# Reshaping a nanobody against ferrous iron transport protein A

The target, ferrous iron transport protein A from Eubacteriales: MEHKKSLAFLPVGEKAKVLSVENSGDMKRRLQDLGVIKGTDISCILDSISGDIKVYLIRGAYIAIRKSDAELIFLK

The starting nanobody (VHH): QVKLQESGGGLVQPGESLTLSCAVSVRLDVIVRLGWYRQAPGKQREMVASIDIIGSANYLDSVKGRFTVSRDNTKNTVKLQMNSLKPEDTAIYYCNARQNFVMKTEEYWGQGTQVTVSS

Backbone model:
């Protein structure tokens, strides 16, 4: 079974490049507007204490992404 | 909904110090920017100090070296230490917090606390 690595599981302090964005609808369009596209570097900055949100550095901005949404953003 | 409550304002003489504190109703670990703004009568609200999620601070040029912003994630507070106060620092000071979610940015404001420096 082949397992894609998702942004949701990128450890705090690590950086990766986006492989694909498989979110749909308005979420996908908004992610693209923020520059979350194939090849974009994303760093994981913080895991929230609640466990359902992580904060990432994307093109110089800190962006909070729910883990459910980040699960559909795949990494190289 | 994030709620912010400022405290620590008051009337002081030039050269004196005050510490403003802002209690935040949620944990700070998803607040990407916390800051202090001020508004004097007849003037636009201006940013005084901000501190980001990793602790990097920025200041209005006229307060650099006199004011220090800090955040305490364990107490869910942000503070503004104001030293060497001048009459031109007289204003209502507002605490501000920003959350940057993918679908929307949320920005929250406190009610403000008055700081008055005698002329």
């Amino acid at each position: 079974m082949e397992h894609k690595k998702s942004l949701a599981f990128l450890p705090v302090g690590e950086k990766a490049k986006v492989l694909s964005v498989e979110n749909s609808g308005d979420m996908k369009r908004r992610l693209q507007d923020l520059g979350v596209i194939k090849g974009t570097d994303i760093s994981c900055i913080l895991d929230s204490i609640s466990g359902d949100i992580k904060v990432y550095l994307i093109r110089g901005a800190y962006i909070a992404i729910r883990k459910s949404d980040a699960e559909l953003i795949f990494l190289k | 909904q994030v709620k912010l409550q400022e405290s620590g304002g008051g009337l002081v003489q030039p050269g004196e110090s005050l510490t403003l504190s802002c209690a935040v109703s949620v944990r700070l670990d998803v607040i990407v920017r916390l800051g202090w703004y001020r508004q004097a009568p007849g003037k636009q609200r201006e940013m005084v100090a901000s501190i980001d999620i990793i602790g990097s601070a920025n200041y209005l040029d006229s307060v650099k070296g006199r004011f220090t912003v800090s955040r305490d994630n364990t107490k869910n507070t942000v503070k503004l230490q104001m030293n060497s106060l001048k009459p031109e620092d007289t204003a209502i000071y507002y605490c501000n917090a920003r959350q940057n979610f993918v679908m929307k940015t949320e920005e929250y404001w406190g009610q403000g606390t008055q700081v008055t420096v005698s002329s």

The site on the target comprised helical residues D26, M27, R30, L31 and L34, strand residues I45, L46, I53, V55 and A61 through I65, and loop residues S48 and I49. Numbering is sequential along each chain and follows no antibody scheme.

Every structure and outcome here was computed, and none was measured in a laboratory. Each design was built from and compared with the reference, the best sequence up to that point. Replacements always refer to the binder.

## 1. V32I/I54V/E106Y

Binder V32 in CDR1 and I54 in CDR2 both rested against target Y62, while E106 in CDR3 had no lasting contact. The predicted effect of these replacements was a tighter hold, and the design became the reference.

I32 and V54 still met target Y62, and Y106 found no partner. Enlarging one side chain and trimming the other may have improved the fit around the ring, but no replacement was tested alone.

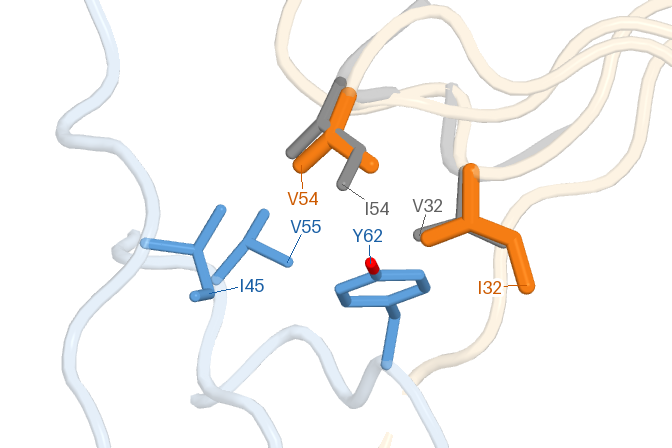
V32I/I54V beside target I45, V55 and Y62, with old side chains gray, new ones orange and target residues blue. The close-ups each come from a single predicted structure, whose polar contacts are dashed; a bond that most other predictions lack is treated as absent in the text.

## 2. Q99E/N100R/M103W/Y106N

In CDR3, N100 hydrogen-bonded to the backbone of target Y62 and A64, and M103 lay against target D26, M27 and R30. Q99 and Y106 had no regular partners. With these replacements included, the binder was predicted to fall far short of the reference, which was kept.

R100 met target I63 and retained the A64 bond but lost the one to Y62. W103 left the helix for target R66, and binder V102 lost its backbone bond to target R30. The larger side chains may have fitted poorly between strand and helix.

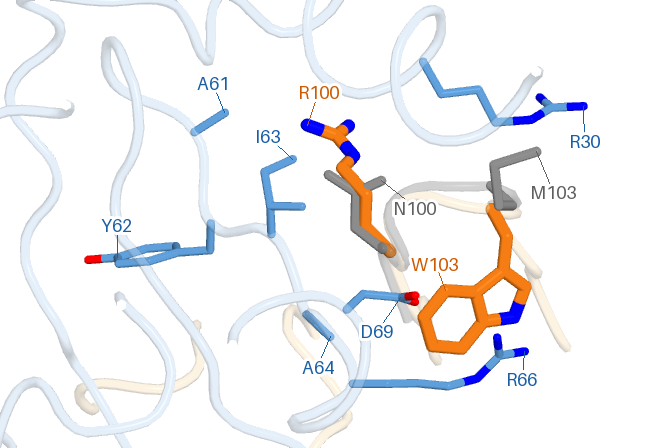
M103W/N100R with target R30, A61, Y62, I63, A64, R66 and D69.

## 3. D29N/V30P/I32V/V54R

In CDR1, D29 touched target S48 and V30 touched target I53, while binder I32 and V54 shared target Y62. In predicted binding, this set was a step backward and was dropped.

N29 shifted to target L46, and P30 only grazed target V55. V32 and R54 retained target Y62, with R54 also reaching I45. Proline restricts the backbone and may have reshaped CDR1, though the altered charges could also have mattered.

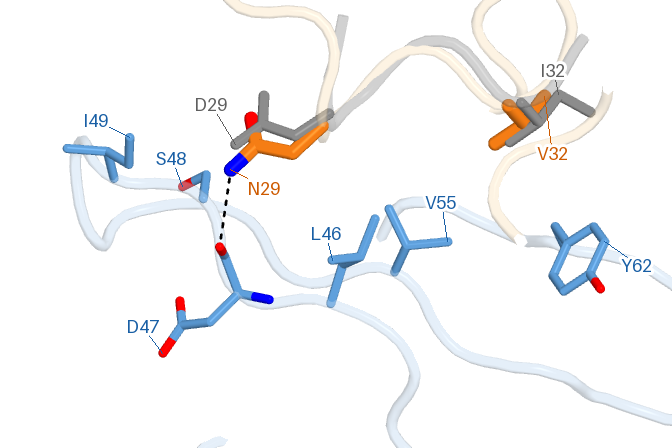
D29N/I32V with target L46, S48, I49, V55 and Y62.

## 4. I32K/D52S/I53S/F101Y

Binder I32 contacted target Y62, which D52 brushed. Binder I53 in CDR2 covered target L46, V55 and Y62, and F101 in CDR3 met target I53 and A64. Against the reference, this variant lost heavily on predicted affinity and was discarded.

The binder could not be placed reliably, leaving no new contacts to interpret. Putting charged lysine and small, polar serine against a largely hydrophobic surface was a plausible cause.

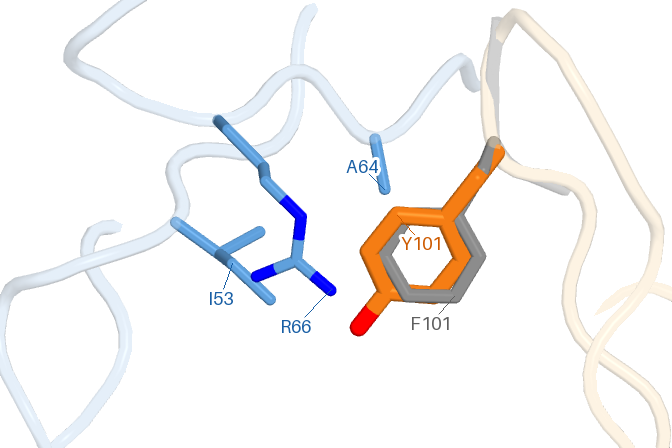
F101Y with target I53, A64 and R66.

## 5. R27N

R27 in CDR1 made only glancing contact with target S48 and I49. The computed reading of R27N was probably no real difference in affinity, so the reference stood.

N27 settled against target I49. This position apparently needed neither the length nor the charge of arginine.

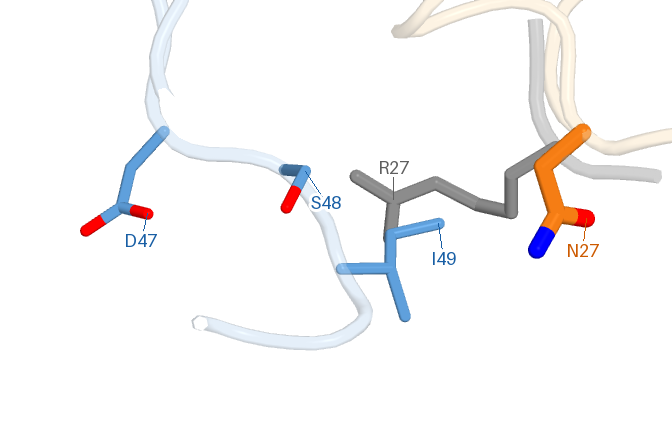
R27N with target D47, S48 and I49.

## 6. R27N/V30I/I53V/T105R

Binder R27 skimmed the target loop, V30 touched target I53, and binder I53 met target L46, V55 and Y62. T105 in CDR3 had no stable contact. With these replacements, the binder ranked above the reference in predicted binding and took its place.

N27 met target I49, I30 brushed target S48, and V53 kept target L46 and Y62 but lost V55. R105 remained unengaged. These contacts did not explain the gain, although the neutral result for R27N alone pointed to the other replacements or the combination.

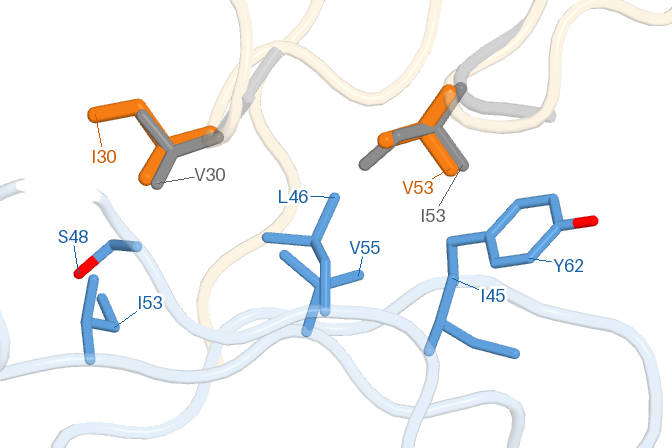
Binder I53V/V30I with target L46, S48, I53, V55 and Y62.

## 7. V54L/F101D/V102L/M103Y

Binder V54 touched target Y62, F101 met target I53 and A64, and M103 lay along the helix. V102 in CDR3 nestled among target M27, R30, L31, L34 and I65, its backbone bonded to R30. The modelled hold became far looser, and the reference stayed.

L54 added target I45, but D101 lost target I53 and Y103 lost target D26. L102 gave up target R30 and L34 while reaching D69, and several CDR1 and CDR2 contacts disappeared. A carboxylate on a nonpolar patch was probably costly, and leucine may have suited the valine pocket poorly.

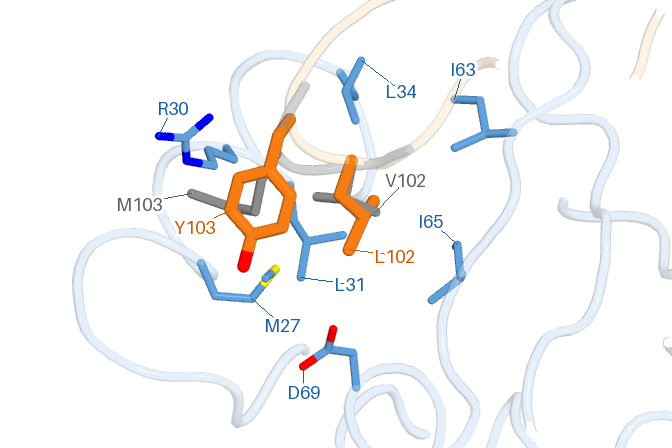
V102L/M103Y with target M27, R30, L31, L34, I65 and D69.

## 8. F101V

The ring of binder F101 lay against target I53 and A64. With valine there, the binder was expected to underperform the reference by a wide margin, so phenylalanine stayed.

V101 scarcely reached either residue. Because this replacement came alone, the loss could be assigned to this position. Hydrophobicity was apparently insufficient without the reach and broad surface of the ring.

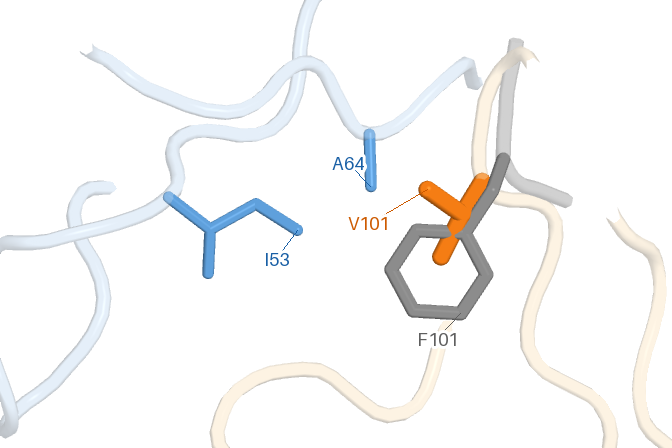
F101V with target I53 and A64.

## 9. E107D

E107 in CDR3 had no persistent contact with the target. In predicted binding, E107D was neither a gain nor a loss, and it was not adopted.

D107 was likewise unengaged. Shortening the side chain while preserving its charge probably changed little at the interface.

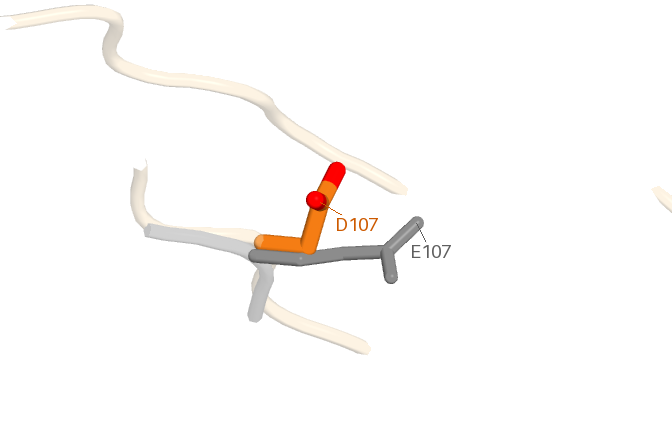
E107D, with no target residue near enough to draw.

## 10. N27D/I30N/M103A

Binder N27 touched target I49, I30 grazed target S48, and M103 covered target D26, M27 and R30. The variant lost badly to the reference on computed affinity and was set aside.

D27 retained target I49, N30 lightly touched target I53, V55 and A64, and binder D29 gained target L46. A103 offered only a backbone hydrogen bond to target R30. Losing methionine's cover of the helix was a plausible cost, though inseparable here from the more polar CDR1.

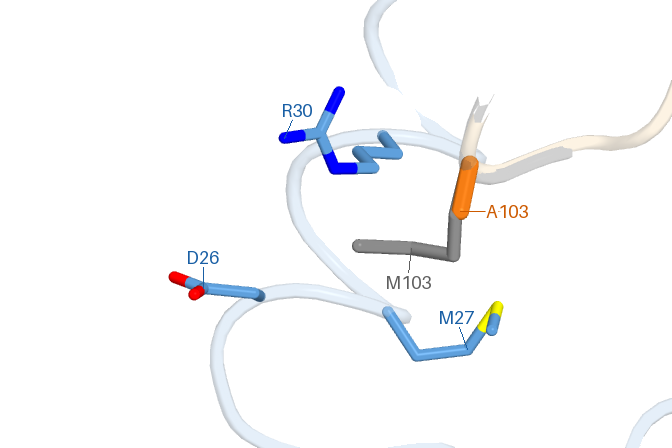
M103A with target D26, M27 and R30.

## 11. V53Y/N100Y/M103Y

Binder V53 contacted target L46 and Y62, N100 bonded to the target strand's backbone, and M103 rested on the helix. The prediction read as a probable large loss in affinity, leaving the reference unchanged.

No dependable arrangement of the complex emerged. The bulky tyrosines may have crowded closely fitting positions, but there were no contacts to confirm this.

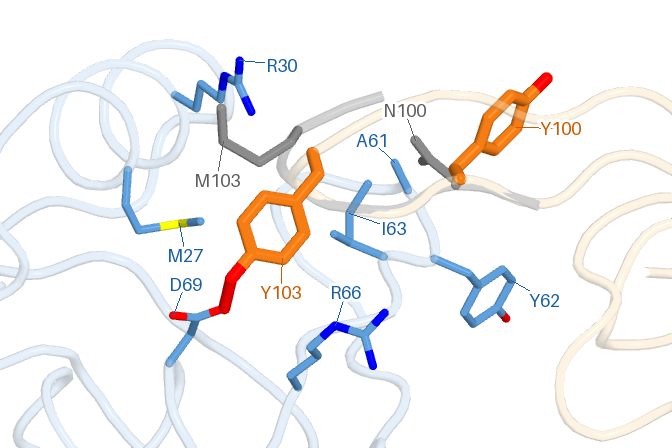
M103Y/N100Y with target M27, R30, A61, Y62, I63 and R66.

## 12. I30V/V54I/N100T/F101A

Binder I30 brushed target S48, and V54 touched target Y62. N100 bonded to target Y62 and A64, while F101 met target I53 and A64. With these replacements, the binder ranked far below the reference in predicted binding and was not kept.

V30 met target S48 and I53, and I54 retained target Y62. T100 kept only the bond to target A64, and A101 made faint contact with target I63 and A64. Removing the ring probably hurt, as in design 8, and the lost hydrogen bond may have added to the cost.

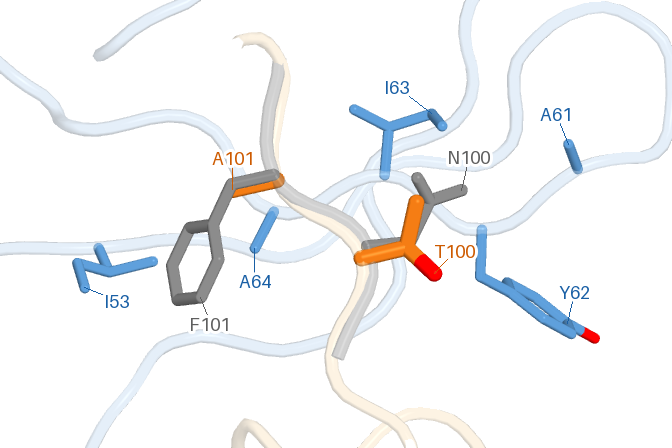
N100T/F101A with target I53, A61, Y62, I63 and A64.

## 13. D29N/D52E/V102L

Binder D29 lay against target S48 and I49, bonding to the I49 backbone. D52 touched target Y62, and V102 filled the pocket between the helix and target I65. The predicted effect was a much looser hold, so the reference remained.

N29 left the loop for target L46, and E52 only skimmed target Y62. L102 exchanged target L34 for I63, with backbone bonds to R30 and A64. Both D29N and V102L had appeared in earlier losses, making each suspect, but neither was isolated.

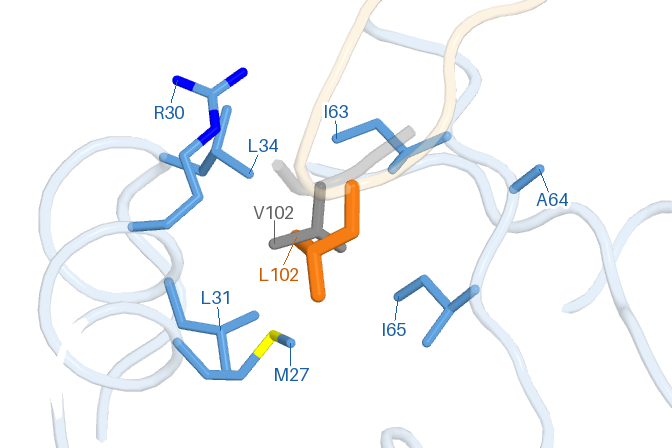
V102L with target M27, R30, L31, L34, I63, A64 and I65.

## 14. K104G

K104 in CDR3 had no consistent target partner. With glycine there, the binder was predicted to track the reference closely, and lysine was retained.

G104 was also unengaged. Binder V102 lost its backbone bond to target R30, and M103 lost target D26, suggesting that neither interaction was essential.

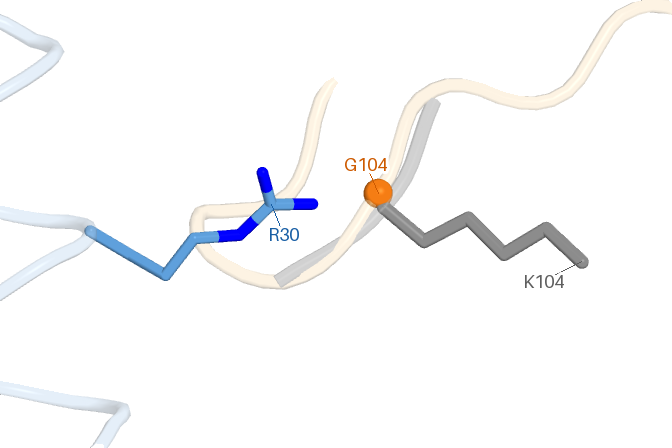
K104G with target R30.

## 15. N27R/V53I/N58D

Binder N27 touched target I49, V53 met target L46 and Y62, and N58 in CDR2 had no lasting contact. In modelled binding, the set was neither an advance nor a setback, and it was not carried forward.

R27 kept target I49, and binder I53 regained target V55. Binder D29 gained target L46, and D52 hydrogen-bonded to target Y62, while V54 lost that tyrosine. These shifts may have balanced, with position 53 accepting either branched side chain.

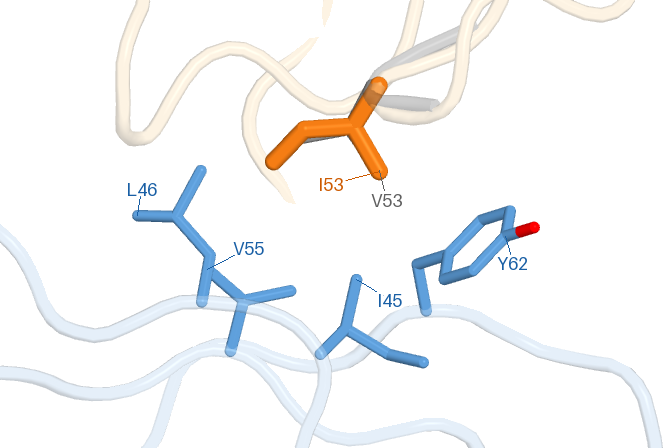
V53I with target I45, L46, V55 and Y62.

## 16. M103W/R105K/Y106N

Binder M103 contacted target D26, M27 and R30, whereas R105 and Y106 had no regular partners. Against the reference, this variant lost on predicted affinity and was dropped.

W103 again lay against target R66, although its backbone bonded to R30. Binder V102 lost target R30, V53 lost target L46, and K105 and N106 remained unengaged. Rigid tryptophan probably could not follow the helix as flexible methionine did, though Y106N accompanied it both times.

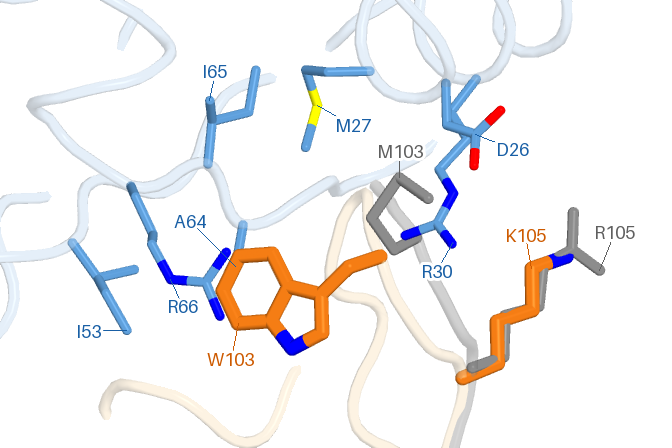
M103W/R105K with target D26, M27, R30, I53, A64, I65 and R66.

## 17. L28I

L28 in CDR1 made no sustained contact with the target. The computed reading of L28I was a probable gain in affinity, and it became the reference.

I28 had no regular partner either, but binder I30 now sat against target S48, I53 and V55, while V53 lost target L46. Branching closer to the backbone may have repositioned CDR1, helping a neighbor to fit.

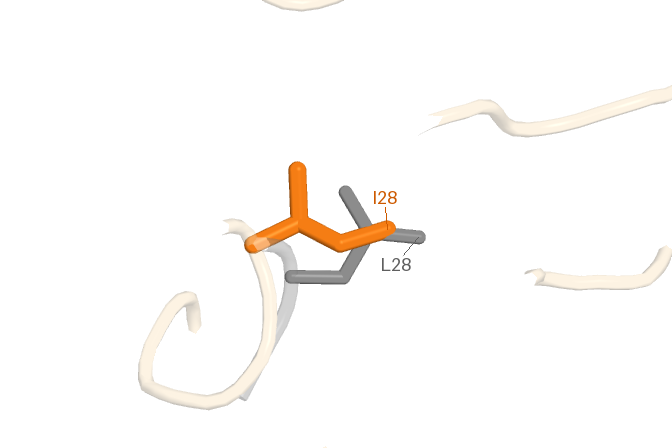
L28I, with no target residue close enough to show.

## The final design

Design 17 was the best overall, with far better predicted binding than the start. It carried R27N/L28I/V30I/V32I/I53V/I54V/T105R/E106Y.

Its sequence: QVKLQESGGGLVQPGESLTLSCAVSVNIDIIIRLGWYRQAPGKQREMVASIDVVGSANYLDSVKGRFTVSRDNTKNTVKLQMNSLKPEDTAIYYCNARQNFVMKRYEYWGQGTQVTVSS

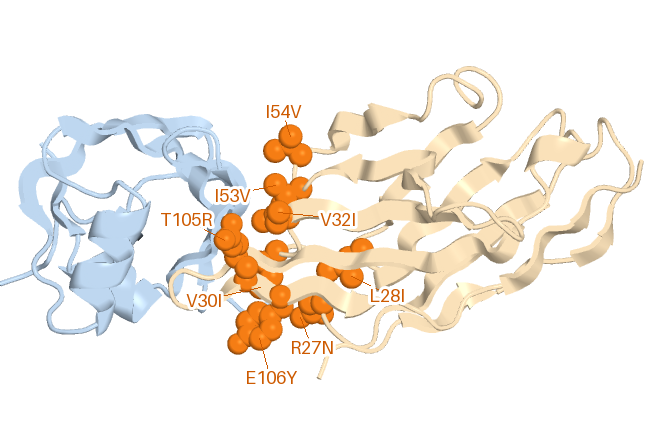
The final complex, with the target pale blue, the binder pale orange and side chains that differ from the start as orange spheres.

## What this target wants from a binder

The predictions favored preserving binder positions 100 to 103. N100 hydrogen-bonded to the target strand, F101 supplied a large nonpolar ring by target A64, compact V102 filled the pocket between the helix and target I65, and flexible M103 covered the helix. The evidence was clearest for F101, since the others were replaced only in combinations.

Around target Y62, the predictions favored branched hydrophobic side chains at binder positions 32, 53 and 54, with D52 retained. In CDR1, they favored D29 bonding to the target loop and isoleucine at 28, which appeared to help seat I30. Binder positions 27, 104 and 107 tolerated the single replacements tried.

The predictions argued most directly against shrinking F101. More tentatively, they disfavored replacing N100 or D29, enlarging V102, putting alanine or an aromatic ring at 103, and bringing polar or charged side chains onto the hydrophobic face of the target's strands.